Editing a minibinder against a bacterial kinase

The starting design is a 64-residue minibinder with one helix and three strands. It sits against 4-diphosphocytidyl-2-C-methyl-D-erythritol kinase from Pseudomonadota, pairing its third strand with the edge of a target sheet.

Target sequence: MQEASGLAPAPLPFQGRAMSLRETAYAKINLALHVRRRRDDGYHELETLFAFVDAGDELTAKPAPADSLRVFGEFGGALDDPFGNIVAKALGTLPHGEGWAVTLEKHLPVAAGLGGGSADAGAVFRMVERSHGLPADWHARAARLGADVPACVESAACIGRGTGTELEPIPNDLAGTPVLLVNPRIPLATGPVFKAWDGVDRGALEGATAREVAFAGRNDLEAPALSLVPEIGAVLVTLRQTGGWLTRMSGSGATCFALYDTPEQRDLAQAAMPPSWWTLGGALR

Starting binder: SAKEELEKVKKKAKELEEKGLVKVLNIIIIEKIGDTLRLTYEIAIQDPETGEYTKITITIEKPR

Computed backbone of the complex, before any changes:
Amino acid sequence: MQEASGLAPAPLPFQGRAMSLRETAYAKINLALHVRRRRDDGYHELETLFAFVDAGDELTAKPAPADSLRVFGEFGGALDDPFGNIVAKALGTLPHGEGWAVTLEKHLPVAAGLGGGSADAGAVFRMVERSHGLPADWHARAARLGADVPACVESAACIGRGTGTELEPIPNDLAGTPVLLVNPRIPLATGPVFKAWDGVDRGALEGATAREVAFAGRNDLEAPALSLVPEIGAVLVTLRQTGGWLTRMSGSGATCFALYDTPEQRDLAQAAMPPSWWTLGGALR
Amino acid sequence: SAKEELEKVKKKAKELEEKGLVKVLNIIIIEKIGDTLRLTYEIAIQDPETGEYTKITITIEKPR
């Protein structure tokens, strides 16, 4: 590559590195989620501890004359939202050369409290960062795509405030912790769950580290979600019997999680789940 | 069926166009490939900050 332009770009061109980029859209969970008030605009003021599992959807990108997206996988065939694809929107808001041929293999259930599409968008941001760098206002662009997208860009444990877009770091003493995710295969939209919240401010997040915040915290959306999808209760009861040290619903549900001391405990717990439920075993990042 | 899936896609596209969120350029093909349906369409998505449209071709593979 003897270019006469006189430029000395620090990063190699996308085509000069690997022929394709890969990223995992790590499943997002809320180790704690405190709802502080309902805002005048209908959104809610939240305080949450975001954490990320080392598994999720899988994305690839390679150079192409124009943008294209191929979606497949266990949850890739959901035609109910073919036009609201957040990956397509992320590509549209981020400079990335002439075009990318992107594949998206969906492993995470939709409307499940796992950040699914937001995690996919976050993976796109990371692929663009590796190949072209992100624009200075990337956080605003991410926030416009969805409240969870800014947290999903780095996919590292953090505190979220506001609607979940105001991020601050936290010492992460939970990295490597074995985790099991379980969903009864019942979709649950976020809006109805927030609408069912009783409006009671039960107090702020407390703690100086990820472990402290998770242990002291709660999920204020758990009771509302149970009122809409009682099966969440069966998931929580079953998970609590598996010897983990923390069991809680993630986000607005219906996915629940449990944390374990060892991978062997997690693997035994996963094997004990009814086959009709969806499960994902992993470790916290 | 392919015809039923096409009608669902057309209905959703019309809903989004009425909301001003998407311009549907083409619903190109629906193919049967073994036990899989492959749906390919072309849309333009508006960047809400700049107002500019970005074209993308999307292919979804669905069992059946």
């Amino acid at each position: 590559m003897q270019e006469a332009s006189g430029l000395a770009p620090a990063p190699l061109p996308f085509q000069g590195r690997a022929m394709s980029l890969r990223e995992t859209a790590y499943a997002k969970i809320n180790l704690a989620l405190h709802v502080r008030r309902r805002r005048d605009d209908g959104y809610h003021e939240l305080e949450t501890l975001f954490a990320f599992v080392d598994a999720g959807d899988e994305l690839t990108a390679k150079p192409a004359p124009a943008d294209s997206l191929r979606v497949f996988g266990e949850f890739g065939g959901a035609l109910d939202d073919p036009f609201g694809n957040i990956v397509a929107k992320a590509l549209g808001t981020l400079p990335h050369g002439e075009g990318w041929a992107v594949t998206l293999e969906k492993h995470l259930p939709v409307a499940a409290g796992l950040g699914g599409g937001s995690a996919d968008a976050g993976a796109v941001f990371r692929m663009v960062e590796r190949s072209h760098g992100l624009p200075a206002d990337w956080h605003a662009r991410a926030a416009r795509l969805g409240a969870d997208v800014p947290a999903c860009v780095e996919s590292a444990a953090c505190i979220g405030r506001g609607t979940g877009t105001e991020l601050e770091p936290i010492p992460n003493d939970l990295a490597g912790t074995p985790v099991l995710l379980v969903n009864p295969r019942i979709p649950l939209a976020t809006g109805p769950v927030f609408k069912a919240w009783d409006g009671v401010d039960r107090g702020a997040l407390e703690g100086a580290t990820a472990r402290e915040v998770a242990f002291a915290g709660r999920n204020d959306l758990e009771a509302p979600a149970l009122s809409l999808v009682p099966e969440i209760g069966a998931v929580l009861v079953t998970l609590r019997q598996t010897g983990g040290w923390l069991t809680r619903m993630s986000g607005s549900g219906a996915t629940c999680f449990a944390l374990y001391d060892t991978p062997e405990q997690r693997d035994l717990a996963q094997a004990a789940m009814p086959p009709s439920w969806w499960t994902l075993g992993g470790a916290l990042r | 069926s392919a015809k039923e899936e096409l009608e669902k896609v057309k209905k959703k596209a019309k809903e989004l166009e009425e909301k001003g969120l998407v311009k549907v350029l083409n619903i190109i093909i629906i193919e049967k490939i073994g036990d899989t349906l492959r749906l390919t369409y072309e849309i333009a998505i508006q960047d809400p900050e700049t107002g500019e449209y970005t074209k993308i071709t999307i292919t979804i593979e669905k069992p059946r």

Binder residues 57, 59 and 61 make backbone hydrogen bonds to target Asp67, Leu69 and Val71. The binder's helix and neighbouring strands gather around Pro82 and Phe83 in a target loop. Every structure and outcome here comes from computation, with no affinity measured. Each round edits the best design so far, called the incumbent.

1. Binder Leu16, in the helix, rests against target Phe83. What does Leu16Tyr do to predicted binding? It strengthens it, and the variant becomes the incumbent. Tyr16 keeps Phe83, reaches target Gly84, and both touches and hydrogen-bonds to target Asp81. A ring tipped with a hydroxyl probably suits a spot where aromatic and acidic side chains lie close together.

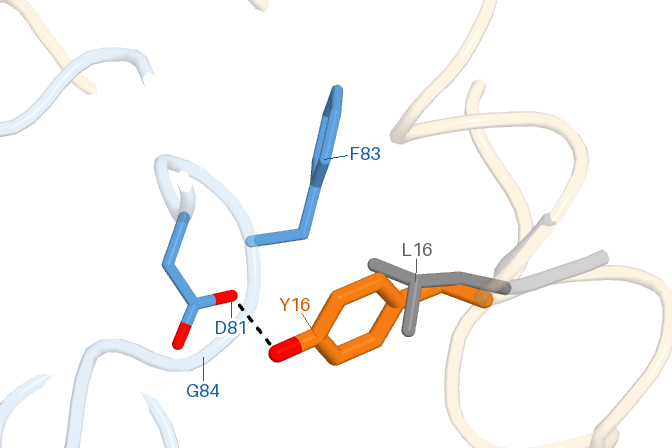
Leu16Tyr beside target Asp81, Phe83 and Gly84, with the old side chain gray, the new one orange and target residues blue. The close-ups each come from a single predicted structure, whose polar contacts are dashed; the text follows the consensus of the predictions, so the two can differ.

2. Binder Tyr16 holds the target loop, Leu39 touches target Leu79, Lys55 grazes target Asp67, and Ala2 has no lasting contact. True or false: Ala2Lys, Tyr16Leu, Leu39Ile and Lys55Asn together would outperform the incumbent? False, they are predicted to underperform, so the incumbent stays. Leu16 retains only Phe83 and Ile39 leaves Leu79, while positions 2 and 55 behave as before. Either loss could contribute.

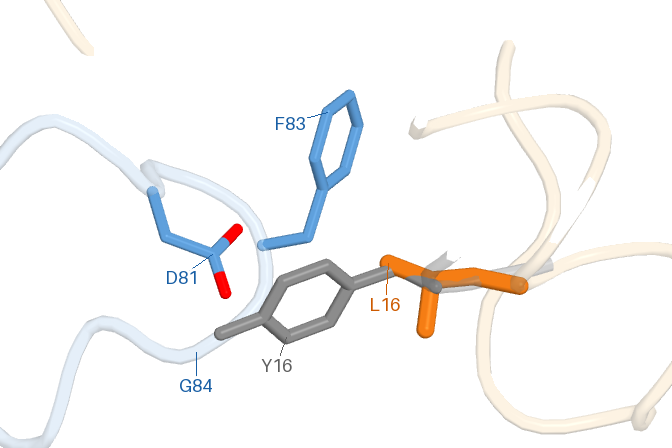
Tyr16Leu beside target Asp81, Phe83 and Gly84.

3. Binder Tyr16 hydrogen-bonds to target Asp81, and Thr57 pairs with target Asp67 and Leu69 through its backbone. Would Tyr16Trp with Thr57Met lose grip? Yes, the predicted grip loosens, and both edits are dropped. Met57 preserves the pairing. Trp16 still touches Asp81 and target Phe83, but loses the hydrogen bond and target Gly84. The larger ring may fit less well, though methionine could share the blame.

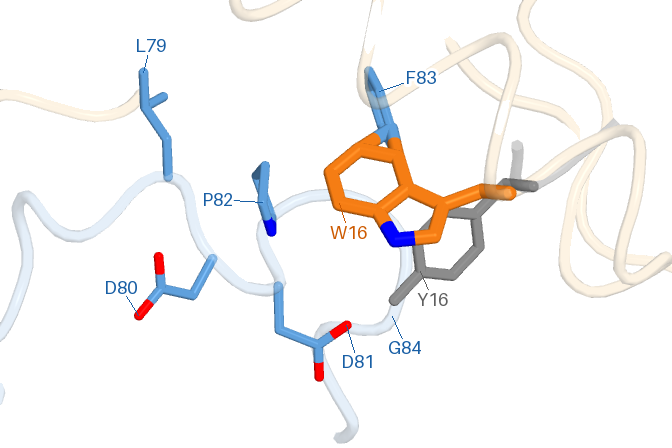
Tyr16Trp beside the target loop from Leu79 to Gly84.

4. Binder Lys12 touches target Asp81 and Phe83, and Val22 brushes Phe83. Binder Glu49 forms a salt bridge with target Arg144, and Ile56 lies against target Asp67, Ser68 and Ala88. How is binding affected by Lys12Ile, Val22Ala, Glu49Gln and Ile56Met? Negatively, by the prediction, so none is kept. Ile12 keeps the same neighbours and Ala22 loses touch. Gln49 hydrogen-bonds to target Asp137 and Arg141 instead, while Met56 trades Ser68 for target Leu91. Removing charges that complement the target may be part of the cost.

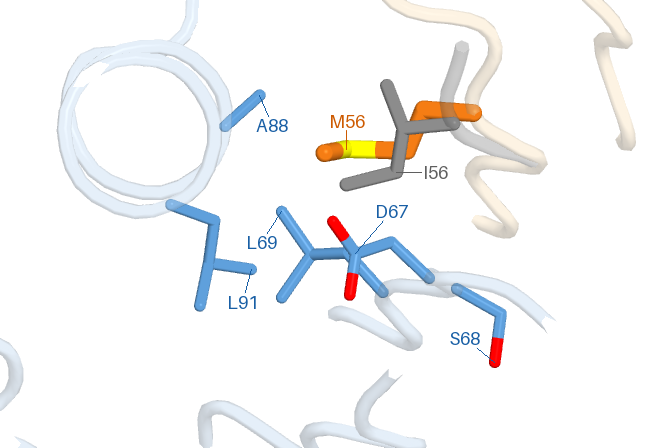
Ile56Met beside target Asp67, Ser68, Leu69, Ala88 and Leu91.

5. Binder Leu39 touches target Leu79, Tyr41 meets target Pro82 and Phe83, and Asp47 skims target Gly92 and Thr93. Binder Ile60 nestles among target Val71, Leu79 and Pro82. Do Leu39Lys, Tyr41Arg, Asp47His and Ile60Phe strengthen, weaken or preserve binding? They weaken it greatly, by the computed estimate, and are discarded. No reliable binding arrangement emerges. Adding charges and bulk to a largely nonpolar patch could explain this, but no single edit is isolated.

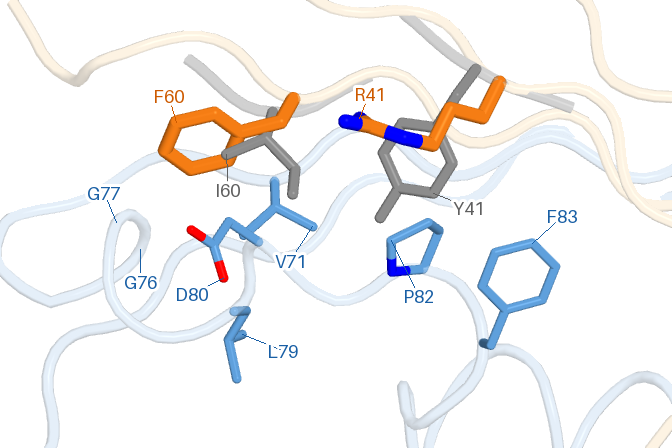
Ile60Phe and Tyr41Arg near target Val71, Leu79, Pro82 and Phe83.

6. Binder Lys12 touches target Asp81 and Phe83, and Arg38 sits near the like charge of target Arg70. Binder Tyr41 touches Phe83 and hydrogen-bonds to the target backbone at Pro82, while Thr59 pairs with the target strand and touches Arg70. What follows from Lys12Arg, Arg38Glu, Tyr41Gln and Thr59Ile? Predicted binding becomes stronger, and all four enter the incumbent. Arg12 forms a salt bridge with Asp81, and Glu38 forms one with Arg70. Gln41 keeps only its packing against Pro82, and Ile59 retains threonine's contacts. Better charge matching is a plausible reason for the shared gain.

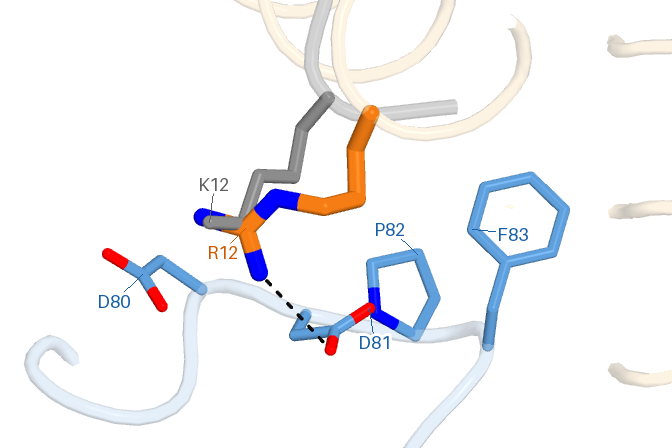
Lys12Arg beside target Asp80, Asp81, Pro82 and Phe83.

7. Binder Arg12 has its salt bridge with target Asp81, while Thr54 now lacks a steady partner. True or false: Arg12His with Thr54Ser would beat the incumbent? True, in the prediction, and both are carried forward. His12 gives up the salt bridge, hydrogen-bonds to the backbone of target Asp80, and still touches Asp81 and target Phe83. Ser54 makes no lasting contact. The new bond may compensate, though the contacts do not clearly explain an improvement.

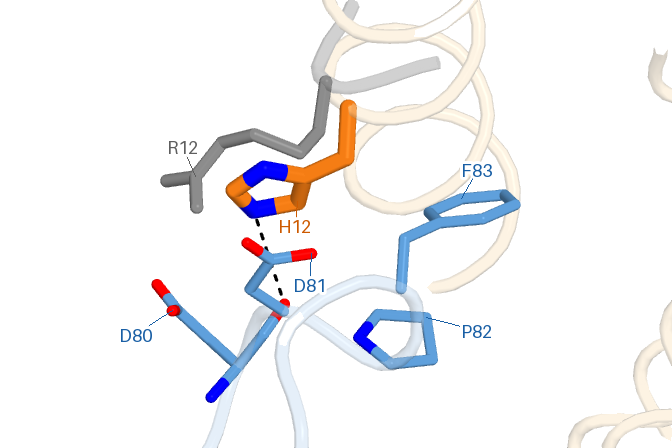
Arg12His beside target Asp80, Asp81, Pro82 and Phe83.

8. Binder Thr36 and Lys55, on the second and third strands, have no regular contact with the target. Would Thr36Ile with Lys55Pro loosen the grip? Yes, the modelled grip weakens, and the incumbent stands. Ile36 remains uninvolved and Pro55 just grazes target Asp67. Elsewhere some contacts form, while binder Tyr16 loses a hydrogen bond to the backbone of target Gly84. Any effect seems indirect, and its source is unclear.

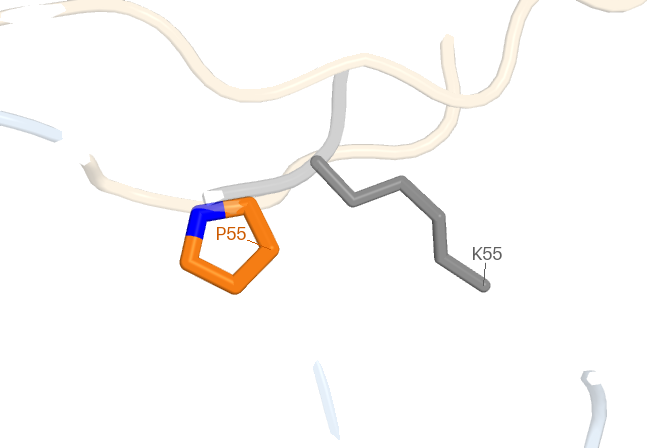
Lys55Pro, with no target residue near enough to be drawn.

9. Binder Glu38 and Glu61 both form salt bridges with target Arg70. Binder Ile59 leans on that arginine, and Ile45 brushes target Phe83. How does binding respond to Glu38Met, Ile45Met, Ile59Leu and Glu61Arg? It is predicted to suffer badly, and the edits are rejected. The variant has no dependable placement on the target. Removing both acidic partners of Arg70 and putting a positive charge nearby is a likely cause.

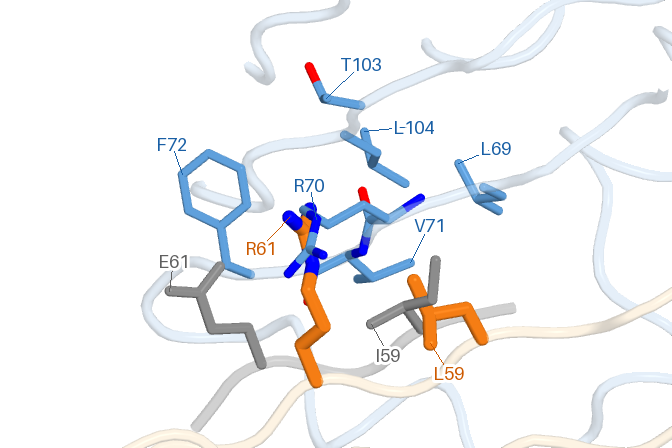
Glu61Arg and Ile59Leu, laid onto the incumbent's pose, near target Leu69, Arg70, Val71 and Phe72.

10. Binder Glu38, on the second strand, pairs its charge with target Arg70. Does Glu38Met alone strengthen, weaken or preserve binding? It weakens it sharply, by the computed estimate, so glutamate stays. Met38 finds no steady partner, and binder Val9 and Ile43 lose target Pro82. This isolated edit suggests that the salt bridge matters in this design, even with binder Glu61 still present.

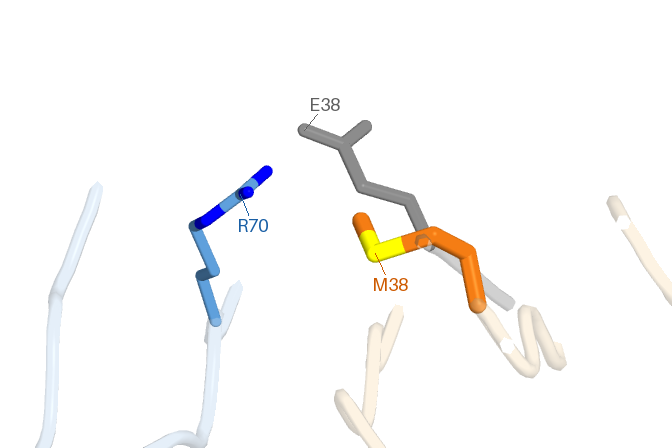
Glu38Met beside target Arg70.

11. Binder Tyr16 now hydrogen-bonds to target Asp81 and the backbone of target Gly84, and touches target Phe83. What consequence does Tyr16Leu alone have? Predicted binding becomes much weaker, and tyrosine stays. No trustworthy pose is found. Leucine's side chain cannot make hydrogen bonds, and this incumbent seems to depend on tyrosine's hold on the loop.

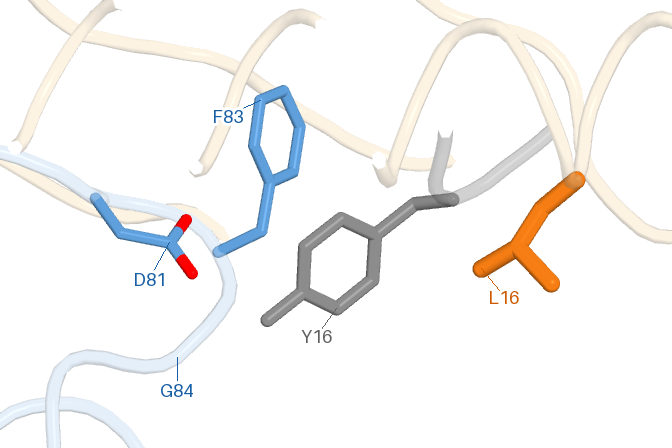
Tyr16Leu, laid onto the incumbent's pose, beside target Asp81, Phe83 and Gly84.

12. Binder His12 hydrogen-bonds to the backbone of target Asp80 and touches target Asp81 and Phe83. Binder Asn26, Ile28 and Lys55 have no steady partners. True or false: His12Arg, Asn26Arg, Ile28Asp and Lys55Pro would outperform the incumbent? True, by the prediction, and this variant takes over. The binder shifts, with Arg12 forming a salt bridge to Asp81 and touching target Pro82. Binder Ala13 moves from Phe83 to Pro82, and binder Leu21 meets Phe83. Arg26 and Asp28 stay clear of the target, and Pro55 skims target Asp67. The new seating may explain the gain, since arginine at 12 and proline at 55 each appeared in a lower-ranked design earlier.

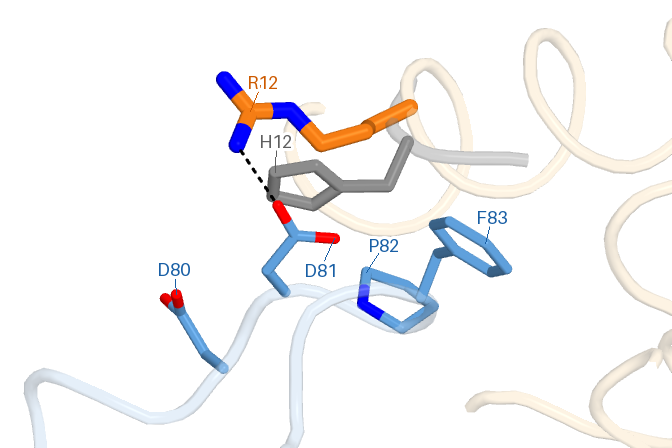
His12Arg beside target Asp80, Asp81, Pro82 and Phe83.

13. Binder Leu39 touches target Asp80, while Lys62 forms a salt bridge with it and hydrogen-bonds to the backbone of target Gly77. Binder Ile56 lies against target Asp67, Ser68 and Ala88, and Gly34 has no partner. Would Gly34Glu, Leu39Ile, Ile56Thr and Lys62Glu cost grip? Yes, a great deal in the prediction, so the incumbent remains. No convincing complex forms. Glu62 could repel Asp80, and Thr56 offers less nonpolar surface, but their effects cannot be separated from the other edits.

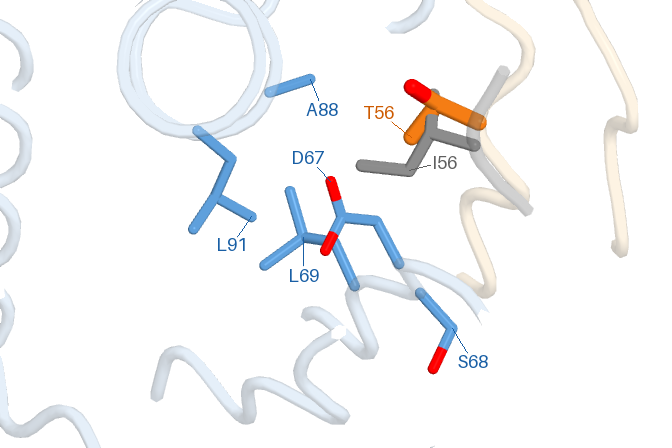
Ile56Thr beside target Asp67, Ser68, Leu69, Ala88 and Leu91.

14. In the shifted pose, binder Tyr16 hydrogen-bonds to target Asp81 and touches target Phe83. How is binding affected by Tyr16Leu here? The prediction hardly changes, and the incumbent keeps tyrosine. Leu16 settles against target Pro82 and Phe83. Compared with rounds 1 and 11, this suggests that tyrosine's value depends on its surroundings. Perhaps the salt bridge from binder Arg12 now holds Asp81 well enough.

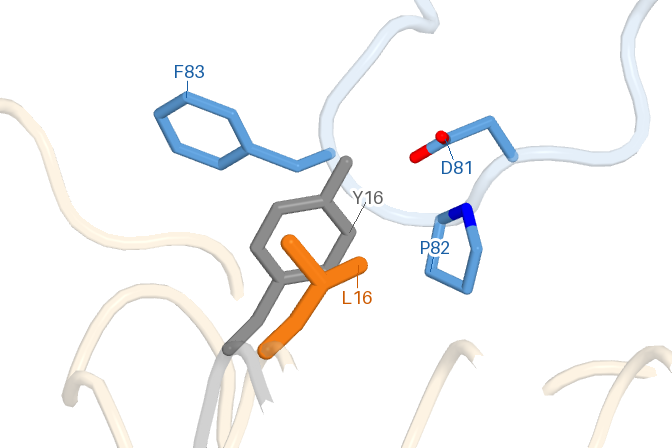
Tyr16Leu beside target Asp81, Pro82 and Phe83.

15. Binder Gln41 touches target Pro82 and hydrogen-bonds to the backbone of target Asp80. Does Gln41Asn strengthen, weaken or preserve binding? It roughly preserves it, by the computed estimate, and glutamine is retained. The shorter Asn41 keeps Pro82 but loses the hydrogen bond, while binder Val9 and Ala13 move over to target Phe83. That bond appears dispensable, or else the repacking offsets its loss.

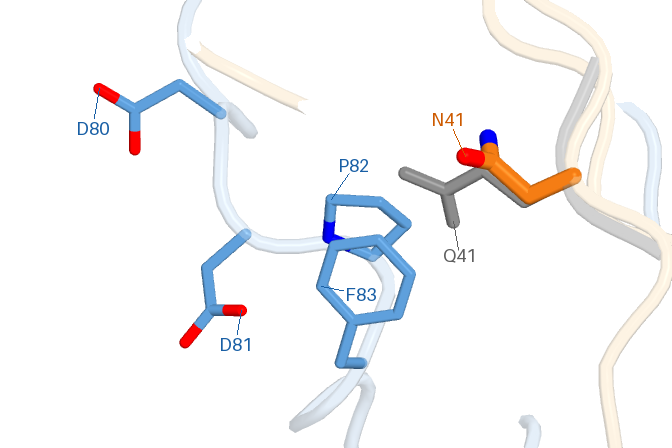
Gln41Asn beside target Asp80, Asp81, Pro82 and Phe83.

16. Binder Val9, in the helix, rests on target Pro82. What does Val9Leu do to predicted binding? It weakens it, and valine stays. Leu9 reaches both Pro82 and target Phe83, but binder Ala13 loses Pro82 and binder Leu21 loses Phe83. Similar shifts were harmless in round 15, so they do not settle the cause. Leucine may simply crowd the loop.

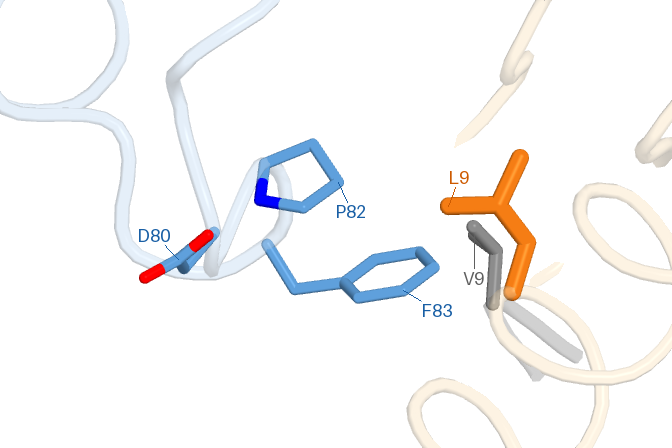
Val9Leu beside target Asp80, Pro82 and Phe83.

The best design overall comes from round 12 and is predicted to bind far better than the start, with a confidently modelled interface. It carries Lys12Arg, Leu16Tyr, Asn26Arg, Ile28Asp, Arg38Glu, Tyr41Gln, Thr54Ser, Lys55Pro and Thr59Ile.

Final binder: SAKEELEKVKKRAKEYEEKGLVKVLRIDIIEKIGDTLELTQEIAIQDPETGEYSPITIIIEKPR

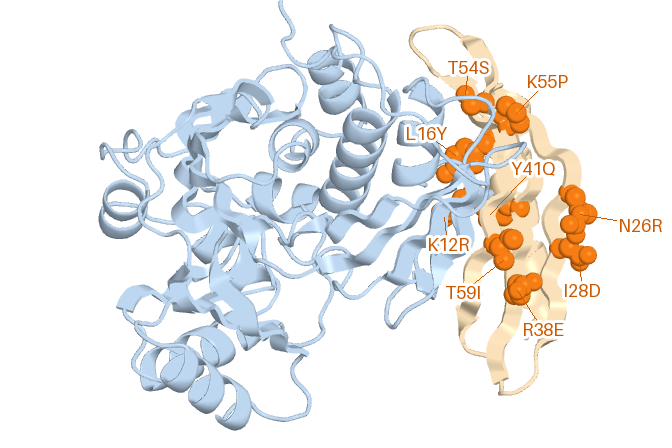
The final complex, with the target pale blue, the binder pale orange and side chains that differ from the start as orange spheres.

What does this target want from a binder? The predictions favor an edge strand, binder residues 57 to 61, paired with the target backbone and flanked by acidic side chains facing target Arg70. Glutamate at binder position 38 has the clearest support, with Glu61 as a second partner. The best design also sets binder Arg12 and Lys62 against target Asp81 and Asp80, although histidine serves at 12 in an earlier pose.

Around target Pro82 and Phe83, the predictions favor nonpolar cover from binder Val9, Ala13, Leu21, Val22, Ile43 and Ile45, with Ile56 and Ile60 packing beside the paired strand. Tyrosine is the safest choice at binder position 16, matching or beating leucine depending on the pose, and either glutamine or asparagine suits 41. The predictions argue against methionine at 38 and leucine at 9. Less certainly, because these edits came in groups, they discourage reversing the charges at 61 and 62 or putting bulky rings such as tryptophan at 16 and phenylalanine at 60.